Scientist: The target is the PEPxxWA-CTERM sorting domain-containing protein from Sphingomonas jejuensis.

Target sequence: MIRTIALAATLLASATSANAAVTITRVGDAYSNANGGQNIIFRNDFNTSQEQSQVTGTGFLFRNVTDQFGAMPAPGNPSGSTANQYLSVLGGGTATLAINPALNINSFMIDIGSIDSYNDLTITFNGAASQTFTGGQLLALSGIQGPANGDQVSSRTNGRFMFAGVQGFSSVTFASGQNSFEIDNFRAAVPEPATWAMMIAGFGMVGAGMRRRRASGQVAFA

Starting nanobody, numbered sequentially along the chain: QVQLQESGGGLVQSGGSLRLSCAASRNISDFFAIGWYRQAPGNQRELVASIMNNGGINYVDSVKGRFTISRDIAENTVYLQMNSLNPEDTAVYYCKGDEIEGHKLEEYWGKGTQVTVSS

Computed backbone of the complex, before any changes:
């Protein structure tokens, strides 16, 4: 358990903040039911005026079509639907979604489309620390092979991505050097109850092993 | 109210040139994007060329090297210089302006001008 967490931290050395190790995983296709083993406690689909009002910044659009100003994340690109809108951050733009820190989330997921090298994602933590990922870093840290080339249909550059290890998360900012950075279906989450049960079972097995080693005088966990 | 008016269309022989103009009723630098679309009979309207407010220019591949988009901010006019015309360029050409309002695009279209290229 602890060694698996250490391996995930090693993958994040290049993203570099002294504060938190953030892991990134592609958990499924965009517009899927994938939840990364998490319990969703807050969401923003960018579809209503109330949802859209939670996004601040300049140089972004809410779009329901694919054209020169954005591409809906694949494969959920329904033609002509006004009910499904995505966030498109244009060249030189920034869009920030704040989360209530009292929710105590430890992960979030977003659908990202057409990932390109000029796309930047910044996670801000309570206390003003931040971590920034370029499009290439998003792909590399997710274990996805190939360049961040903006392909509008490839599962490499389109998907649902989970960001874990975000304790103290206060906002996420999307920025783009060129048109555009496409995002949909923000989800903030905590682990599912089944995940907690597996952690409890793991501690129980470690405790049992330590009782068998009692004669060796070994002392275990805090 | 924003108005866009195209001019300069007409009949031209293959290999010829035309210059389209789009006069705007207000400052064209206020558009996020302004440019030209065309629609041939039986086809969807397609982007031909556009200028973004940051100076970025896009062309559809079939016109690269033959068409040039430009603007004159003082005259509130966008131009499309069309050289080496061929019959496949025959279409109604529309001027389009895009503004950002409340993080949505507001589209403004001209009425179009016919370009006909005879062989």
């Amino acid at each position: 358990m602890i060694r698996t967490i250490a391996l995930a931290a090693t993958l994040l050395a290049s993203a570099t903040s002294a504060n938190a190790a953030v892991t990134i995983t592609r958990v499924g296709d965009a517009y899927s039911n994938a939840n990364g083993g998490q319990n969703i406690i807050f969401r923003n689909d960018f579809n209503t005026s109330q949802e859209q009002s939670q996004v601040t910044g300049t140089g972004f659009l809410f779009r329901n079509v694919t054209d020169q100003f954005g591409a809906m994340p694949a494969p959920g690109n329904p033609s002509g639907s006004t009910a499904n809108q995505y966030l498109s951050v244009l060249g030189g733009g920034t869009a920030t979604l704040a989360i209530n820190p009292a929710l105590n989330i430890n992960s979030f997921m977003i659908d990202i489309g057409s990932i390109d090298s000029y796309n930047d994602l910044t996670i801000t933590f309570n206390g003003a620390a931040s971590q920034t990922f370029t499009g290439g870093q998003l792909l590399a840290l997710s274990g996805i092979q190939g360049p961040a080339n903006g392909d509008q249909v490839s599962s490499r550059t389109n998907g649902r991505f989970m960001f874990a290890g975000v304790q103290g998360f206060s906002s996420v900012t999307f920025a783009s050097g060129q048109n555009s950075f496409e995002i949909d279906n923000f989800r903030a989450a905590v682990p599912e109850p089944a995940t907690w049960a597996m952690m409890i079972a793991g501690f129980g097995m470690v405790g049992a092993g330590m009782r068998r080693r009692r004669a060796s005088g070994q002392v275990a966990f805090a | 109210q924003v108005q866009l008016q195209e001019s300069g269309g007409g009949l031209v022989q293959s290999g010829g040139s035309l210059r389209l103009s789009c006069a705007a009723s207000r400052n064209i630098s206020d558009f996020f994007a302004i440019g030209w679309y065309r629609q041939a009979p039986g086809n969807q309207r397609e982007l031909v060329a556009s200028i973004m407010n940051n100076g970025g220019i896009n062309y559809v591949d079939s016109v690269k090297g033959r068409f040039t988009i430009s603007r004159d901010i003082a005259e509130n006019t966008v131009y499309l210089q069309m050289n080496s015309l061929n019959p496949e360029d025959t279409a109604v050409y529309y001027c389009k302006g895009d503004e950002i309002e409340g993080h949505k695009l507001e589209e403004y279209w001209g009425k179009g001008t016919q370009v006909t290229v005879s062989s």

Colleague: Every structure and outcome here reflects a computed view of the interface, not a laboratory measurement.

Scientist: Could Met52→Phe, in the binder's CDR2, boost predicted affinity?

Colleague: Yes, it is expected to, and this variant becomes the parent sequence. Methionine packs against target Gln68 and Phe69, while phenylalanine concentrates on Phe69. Pairing two aromatic rings may give the better fit.

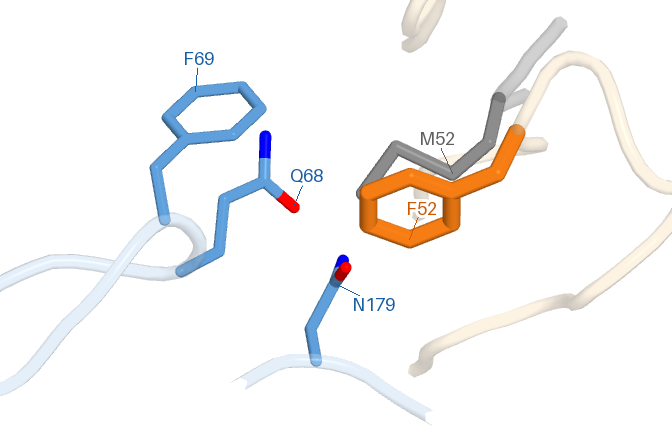
Met52→Phe, with the old side chain in gray, the new in orange, and target Gln68, Phe69 and Asn179 in blue. These views use one predicted model apiece and draw its polar contacts as dashes; the description keeps to bonds found in a majority of the models.

Scientist: Any binding benefit from Asp98→Tyr in CDR3?

Colleague: None. It's a predicted liability in this parent sequence. Either side chain rests against target Phe69, but binder Ser50 loses its hydrogen bond to target Gln68. The larger ring may disturb that neighboring interaction.

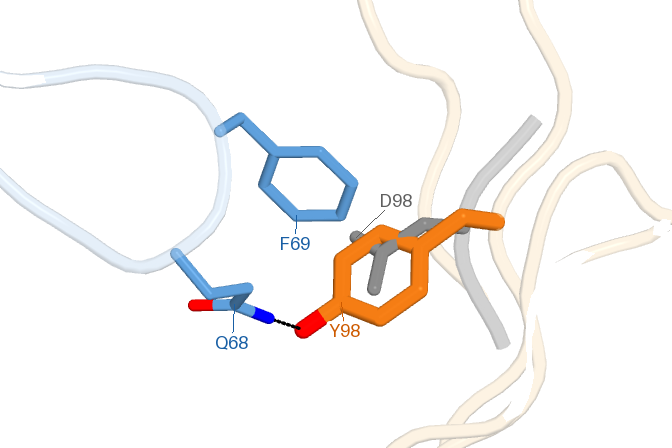
Asp98→Tyr beside target Gln68 and Phe69.

Scientist: Does the variant with Ser50→Leu in CDR2 and His103→Lys in CDR3 show enhanced computed affinity?

Colleague: No, predicted affinity is greatly diminished. In the parent sequence, Ser50 hydrogen-bonds to target Gln68, while His103 lies against target Phe60 and Phe62 and bonds to their backbone. Leucine lacks the hydroxyl and lysine the ring, so either could hurt, but the variant cannot be placed reliably on the target.

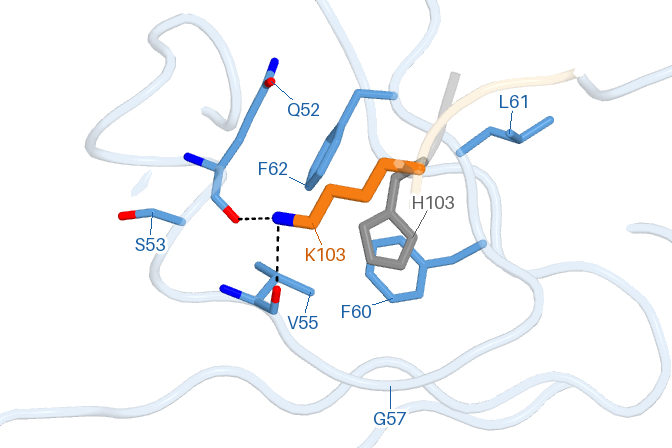
His103→Lys near target Phe60, Leu61 and Phe62.

Scientist: Are Asn58→Ser in CDR2 and Leu105→Arg in CDR3 expected to make this a weaker binder?

Colleague: Yes, much weaker in the prediction, with no dependable binding arrangement. Asn58 only grazes target Gln68, whereas Leu105 sits against target Leu61 and Phe69. A charge on that hydrophobic patch is the likelier problem, though the two effects aren't separated.

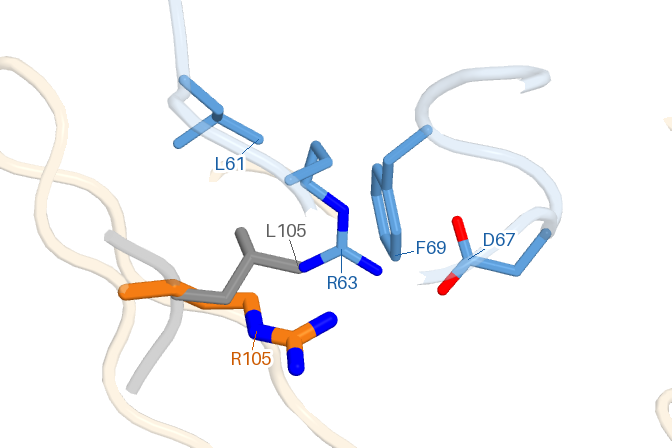
Leu105→Arg overlaid on the parent sequence's pose, near target Leu61, Arg63, Asp67 and Phe69.

Scientist: Is weaker binding expected from Ala33→Phe in CDR1?

Colleague: Yes, far weaker binding is predicted. Alanine's methyl group fits against target Phe69, and there is probably no room for a whole ring. Crowding remains an inference, since the variant's position on the target is uncertain.

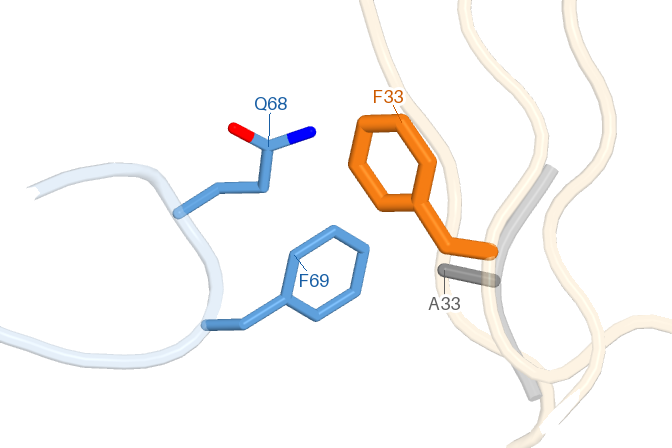
Ala33→Phe beside target Gln68 and Phe69.

Scientist: Could Phe32→Leu in CDR1, together with Phe52→Tyr, boost binding?

Colleague: No, predicted binding stays about level, so neither is kept. Leucine preserves the packing on target Phe69 and Leu90. Tyrosine trades target Phe69 for packing and a hydrogen bond with Gln68, and binder Lys104 gains a bond to target Gln52. The gains and losses may cancel.

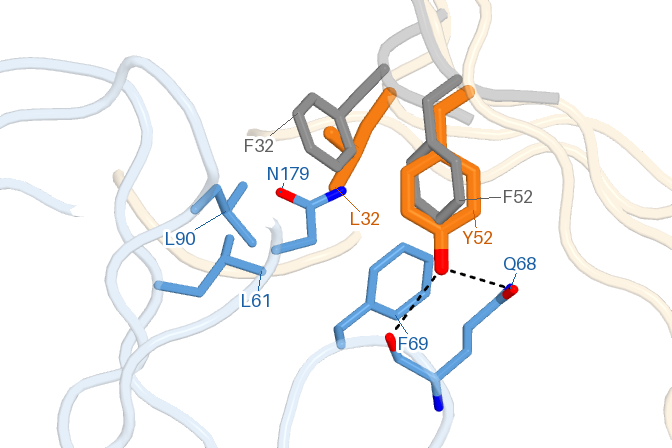
Phe32→Leu and Phe52→Tyr among target Leu61, Gln68, Phe69, Leu90 and Asn179.

Scientist: Any benefit from Asp98→Asn?

Colleague: None. Binding is expected to weaken. Asparagine still meets target Phe69, and binder Phe52 picks up contact with target Gln68, but binder Ser50 again loses its bond to Gln68. Since asparagine is about aspartate's size, bulk alone seems not to explain this position's sensitivity.

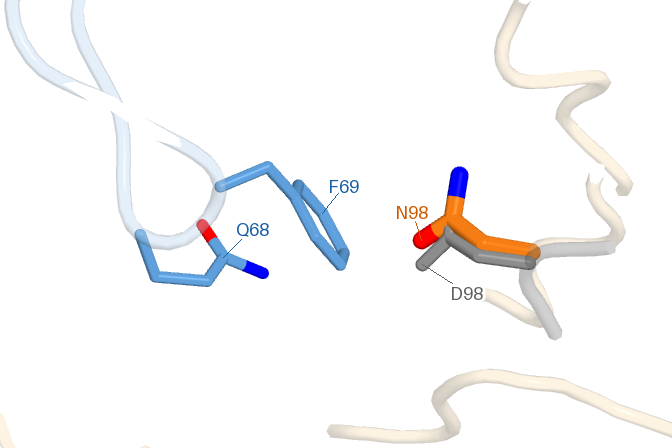
Asp98→Asn beside target Gln68 and Phe69.

Scientist: Do Ile100→Thr and Lys104→Glu, both in CDR3, enhance predicted affinity over the parent sequence?

Colleague: No, computed affinity is diminished. Ile100 packs against target Leu61 and Leu90, and Lys104 hydrogen-bonds to target Gln85. Their replacements merely brush Leu61. Losing hydrophobic coverage, the hydrogen bond or both apparently outweighs a new contact between binder Phe52 and target Gln68.

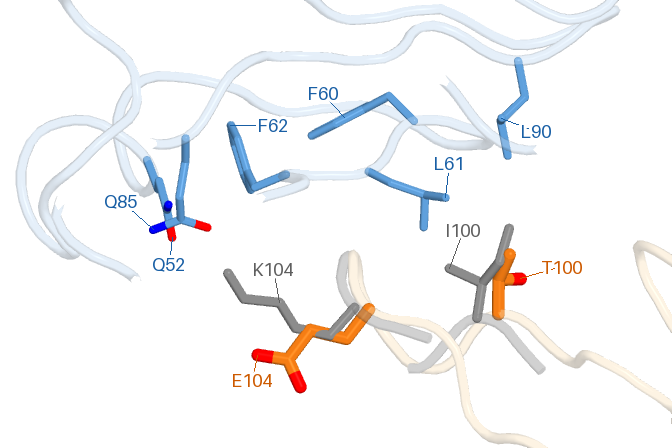
Ile100→Thr and Lys104→Glu near target Gln52, Leu61, Phe62, Gln85 and Leu90.

Scientist: Are Asp98→Gly and Leu105→Phe expected to weaken the binder?

Colleague: Yes, predicted binding falls sharply, and no trustworthy complex emerges. Both original residues touch target Phe69, and Leu105 also reaches target Leu61. Glycine could loosen the loop, and phenylalanine could overfill the leucine's space.

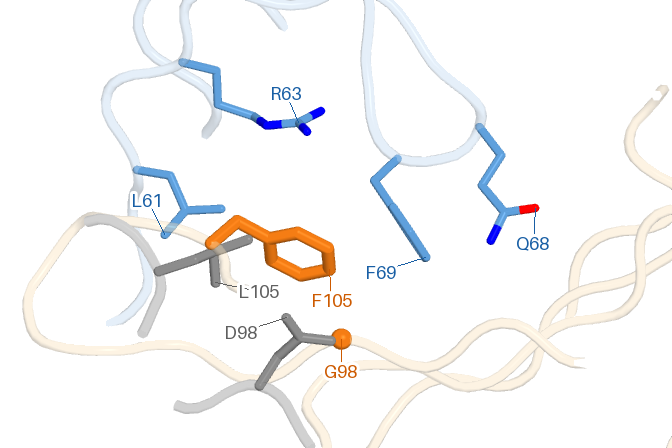
Asp98→Gly and Leu105→Phe near target Leu61, Arg63, Gln68 and Phe69.

Scientist: Would one expect the variant with Phe52→Tyr and Asn58→Ala to bind less well?

Colleague: Yes, much weaker binding is predicted, and its placement is unresolved. In the parent sequence, Phe52 leans on target Phe69 and Asn58 hardly reaches target Gln68. Tyr52 is tolerated alongside Leu32, which casts suspicion on the alanine or this particular pairing, but the contacts don't explain so large a drop.

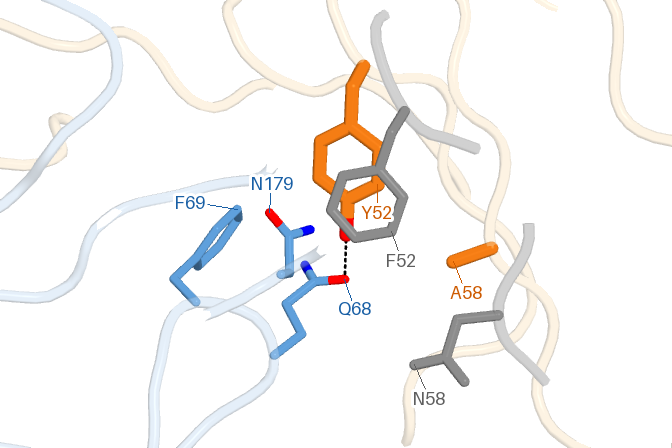
Phe52→Tyr and Asn58→Ala near target Gln68, Phe69 and Asn179.

Scientist: Could Asp98→Met with Leu105→Ile boost affinity?

Colleague: No, the pair is predicted to reduce it severely, leaving no convincing bound structure. The original residues share target Phe69, with Leu105 also covering target Leu61. Both replacements are hydrophobic, so that property alone seems insufficient. Isoleucine's different branching or methionine's length may spoil the fit.

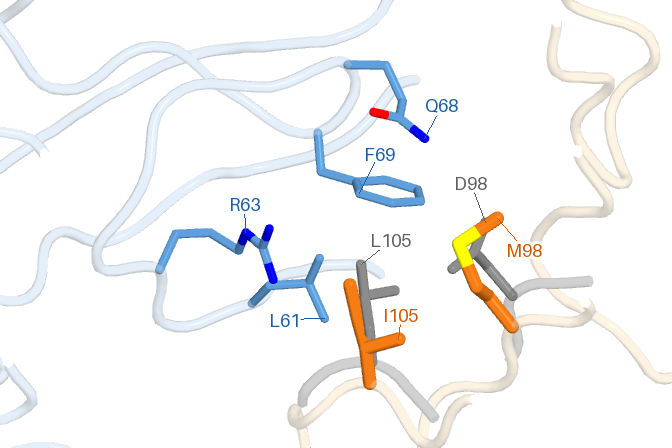
Asp98→Met and Leu105→Ile near target Leu61, Arg63, Gln68 and Phe69.

Scientist: Any binding benefit from Phe32→Val with Lys104→Tyr?

Colleague: Yes, a large predicted benefit, and both enter the parent sequence. Tyrosine retains lysine's hydrogen bond to target Gln85, adds one to target Gln52 and lays its ring against target Phe62. Valine largely withdraws from target Phe69 and Leu90, while binder Phe52 gains packing on target Gln68. Tyrosine's ring and hydroxyl look well suited to its partly aromatic, partly polar site, although valine may contribute too.

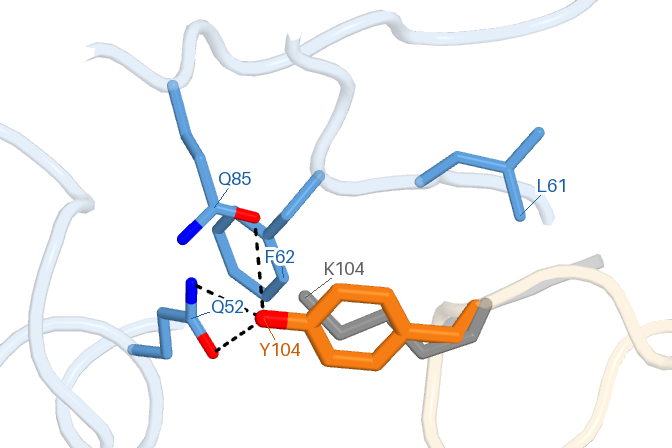
Lys104→Tyr among target Gln52, Leu61, Phe62 and Gln85.

Scientist: Does the variant with Ser50→Asp and Asp98→Arg show enhanced predicted affinity over this new parent sequence?

Colleague: No, modelled affinity is heavily diminished, and the new contacts can't be assigned reliably. Ser50 normally bonds to target Gln68, and Asp98 lies against target Phe69. Adding one charge and reversing another with a much longer side chain may disrupt the fit around this target loop.

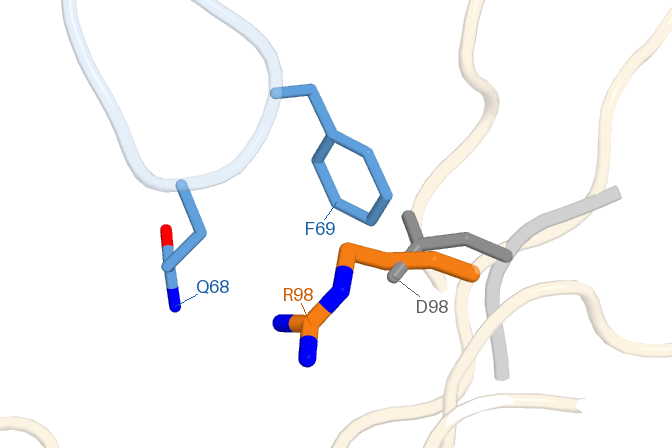
Asp98→Arg beside target Gln68 and Phe69.

Scientist: Is Phe52→Arg expected to make it a weaker binder?

Colleague: Yes, it is predicted to be far weaker. Phenylalanine now packs against target Gln68, Phe69 and Asn179, whereas arginine only skims Gln68. Binder Tyr104 also loses its bond to target Gln85, and binder Leu105 trades target Leu61 for Arg63. Binder Val32 gains contact with target Phe69, apparently too little to compensate. The ring at 52 seems to help seat the whole interface.

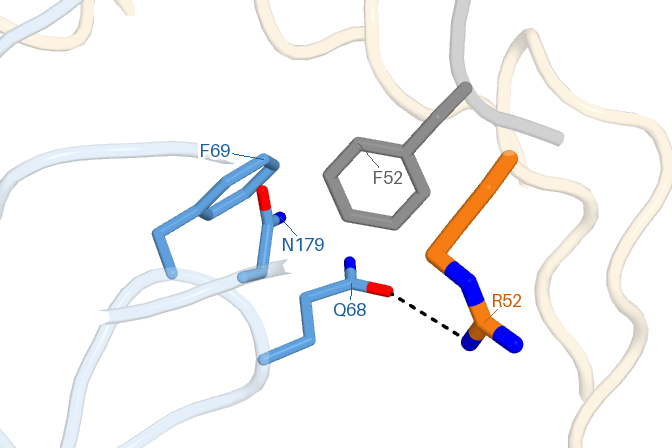
Phe52→Arg beside target Gln68, Phe69 and Asn179.

Scientist: Is poorer binding expected from Asn58→Pro with Asp98→Tyr?

Colleague: No, better binding is predicted, and both are carried forward. Proline, like asparagine, scarcely meets target Gln68. Tyr98 keeps the packing on target Phe69 and adds a hydrogen bond to Gln68, while binder Asn54 gains one to target Asn179. Asp98→Tyr alone is unfavorable in the earlier parent sequence, so context matters. Proline, the intervening substitutions at 32 and 104, or both may help accommodate the tyrosine.

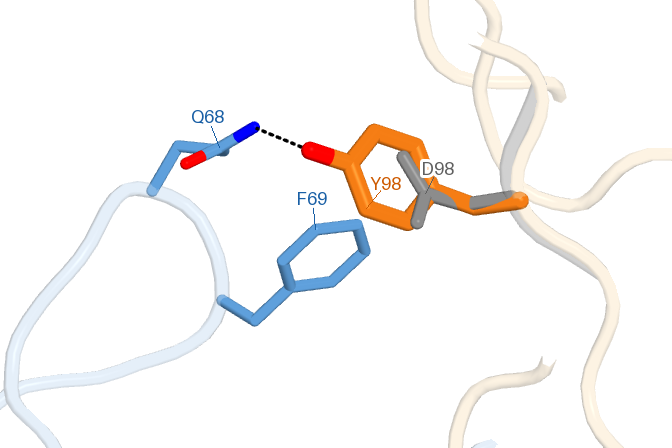
Asp98→Tyr with target Gln68 and Phe69.

Scientist: Could His103→Phe with Leu105→Phe boost binding?

Colleague: No, predicted binding drops steeply, with no reliable placement, so the parent sequence stands. His103 packs against target Phe60 and Phe62, and phenylalanine cannot reproduce its side-chain hydrogen bond to the Phe60 backbone. At binder position 105, a ring may crowd target Leu61 and Phe69. Either could be responsible.

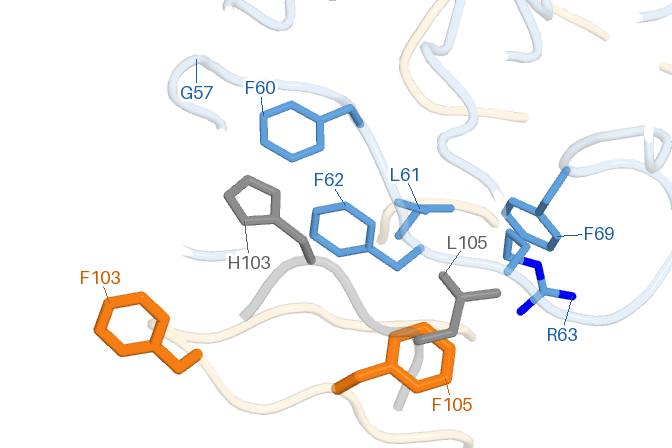
His103→Phe and Leu105→Phe overlaid on the parent sequence's pose, near target Phe60, Leu61, Phe62, Arg63 and Phe69.

Scientist: Which design is best overall?

Colleague: The one combining Phe32→Val, Met52→Phe, Asn58→Pro, Asp98→Tyr and Lys104→Tyr. It is predicted to bind far better than the starting nanobody, with a confidently modelled interface.

Final sequence: QVQLQESGGGLVQSGGSLRLSCAASRNISDFVAIGWYRQAPGNQRELVASIFNNGGIPYVDSVKGRFTISRDIAENTVYLQMNSLNPEDTAVYYCKGYEIEGHYLEEYWGKGTQVTVSS

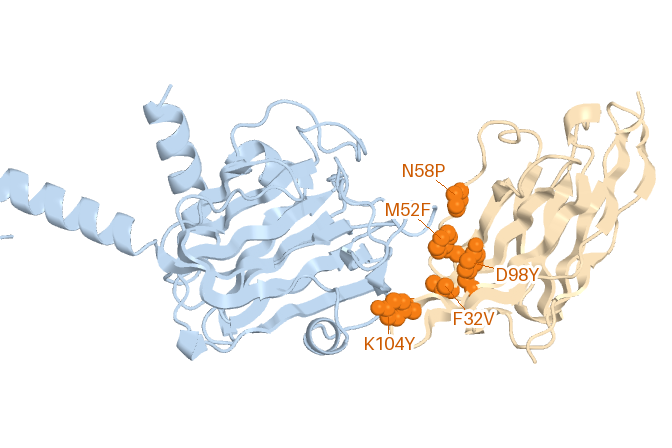
The final complex, with the target in pale blue, the binder in pale orange and the side chains that differ from the start as orange spheres.

Scientist: So what does this target want from a binder?

Colleague: The predictions favor a close fit around the target loop bearing Gln68 and Phe69. The binder surrounds Phe69 with a small Ala33, an aromatic Phe52, Tyr98 and Leu105. It meets Gln68 with hydrogen bonds from Tyr98 and framework Tyr37, plus packing from Phe52 and framework Leu47. Binder Asn54 adds bonds to target Asn179 and the Gly91 backbone.

Along the target strand from Phe60 to Phe62, they favor CDR3 with hydrophobic Ile100 and Leu105 against Leu61, and His103 bonding to the strand's backbone. Binder Tyr104 supplies a ring for target Phe62 and hydrogen bonds for target Gln52 and Gln85.

They argue most directly against bulk at binder position 33 and arginine at 52. Every variant that replaces Ser50, Ile100, His103 or Leu105 also fares worse, though always with two substitutions at once, so keeping those residues is the cautious choice. Binder position 32 can accept a smaller hydrophobic side chain, while 98 is best judged together with the rest of the sequence, since tyrosine there accompanies a predicted loss in one setting and a gain in another.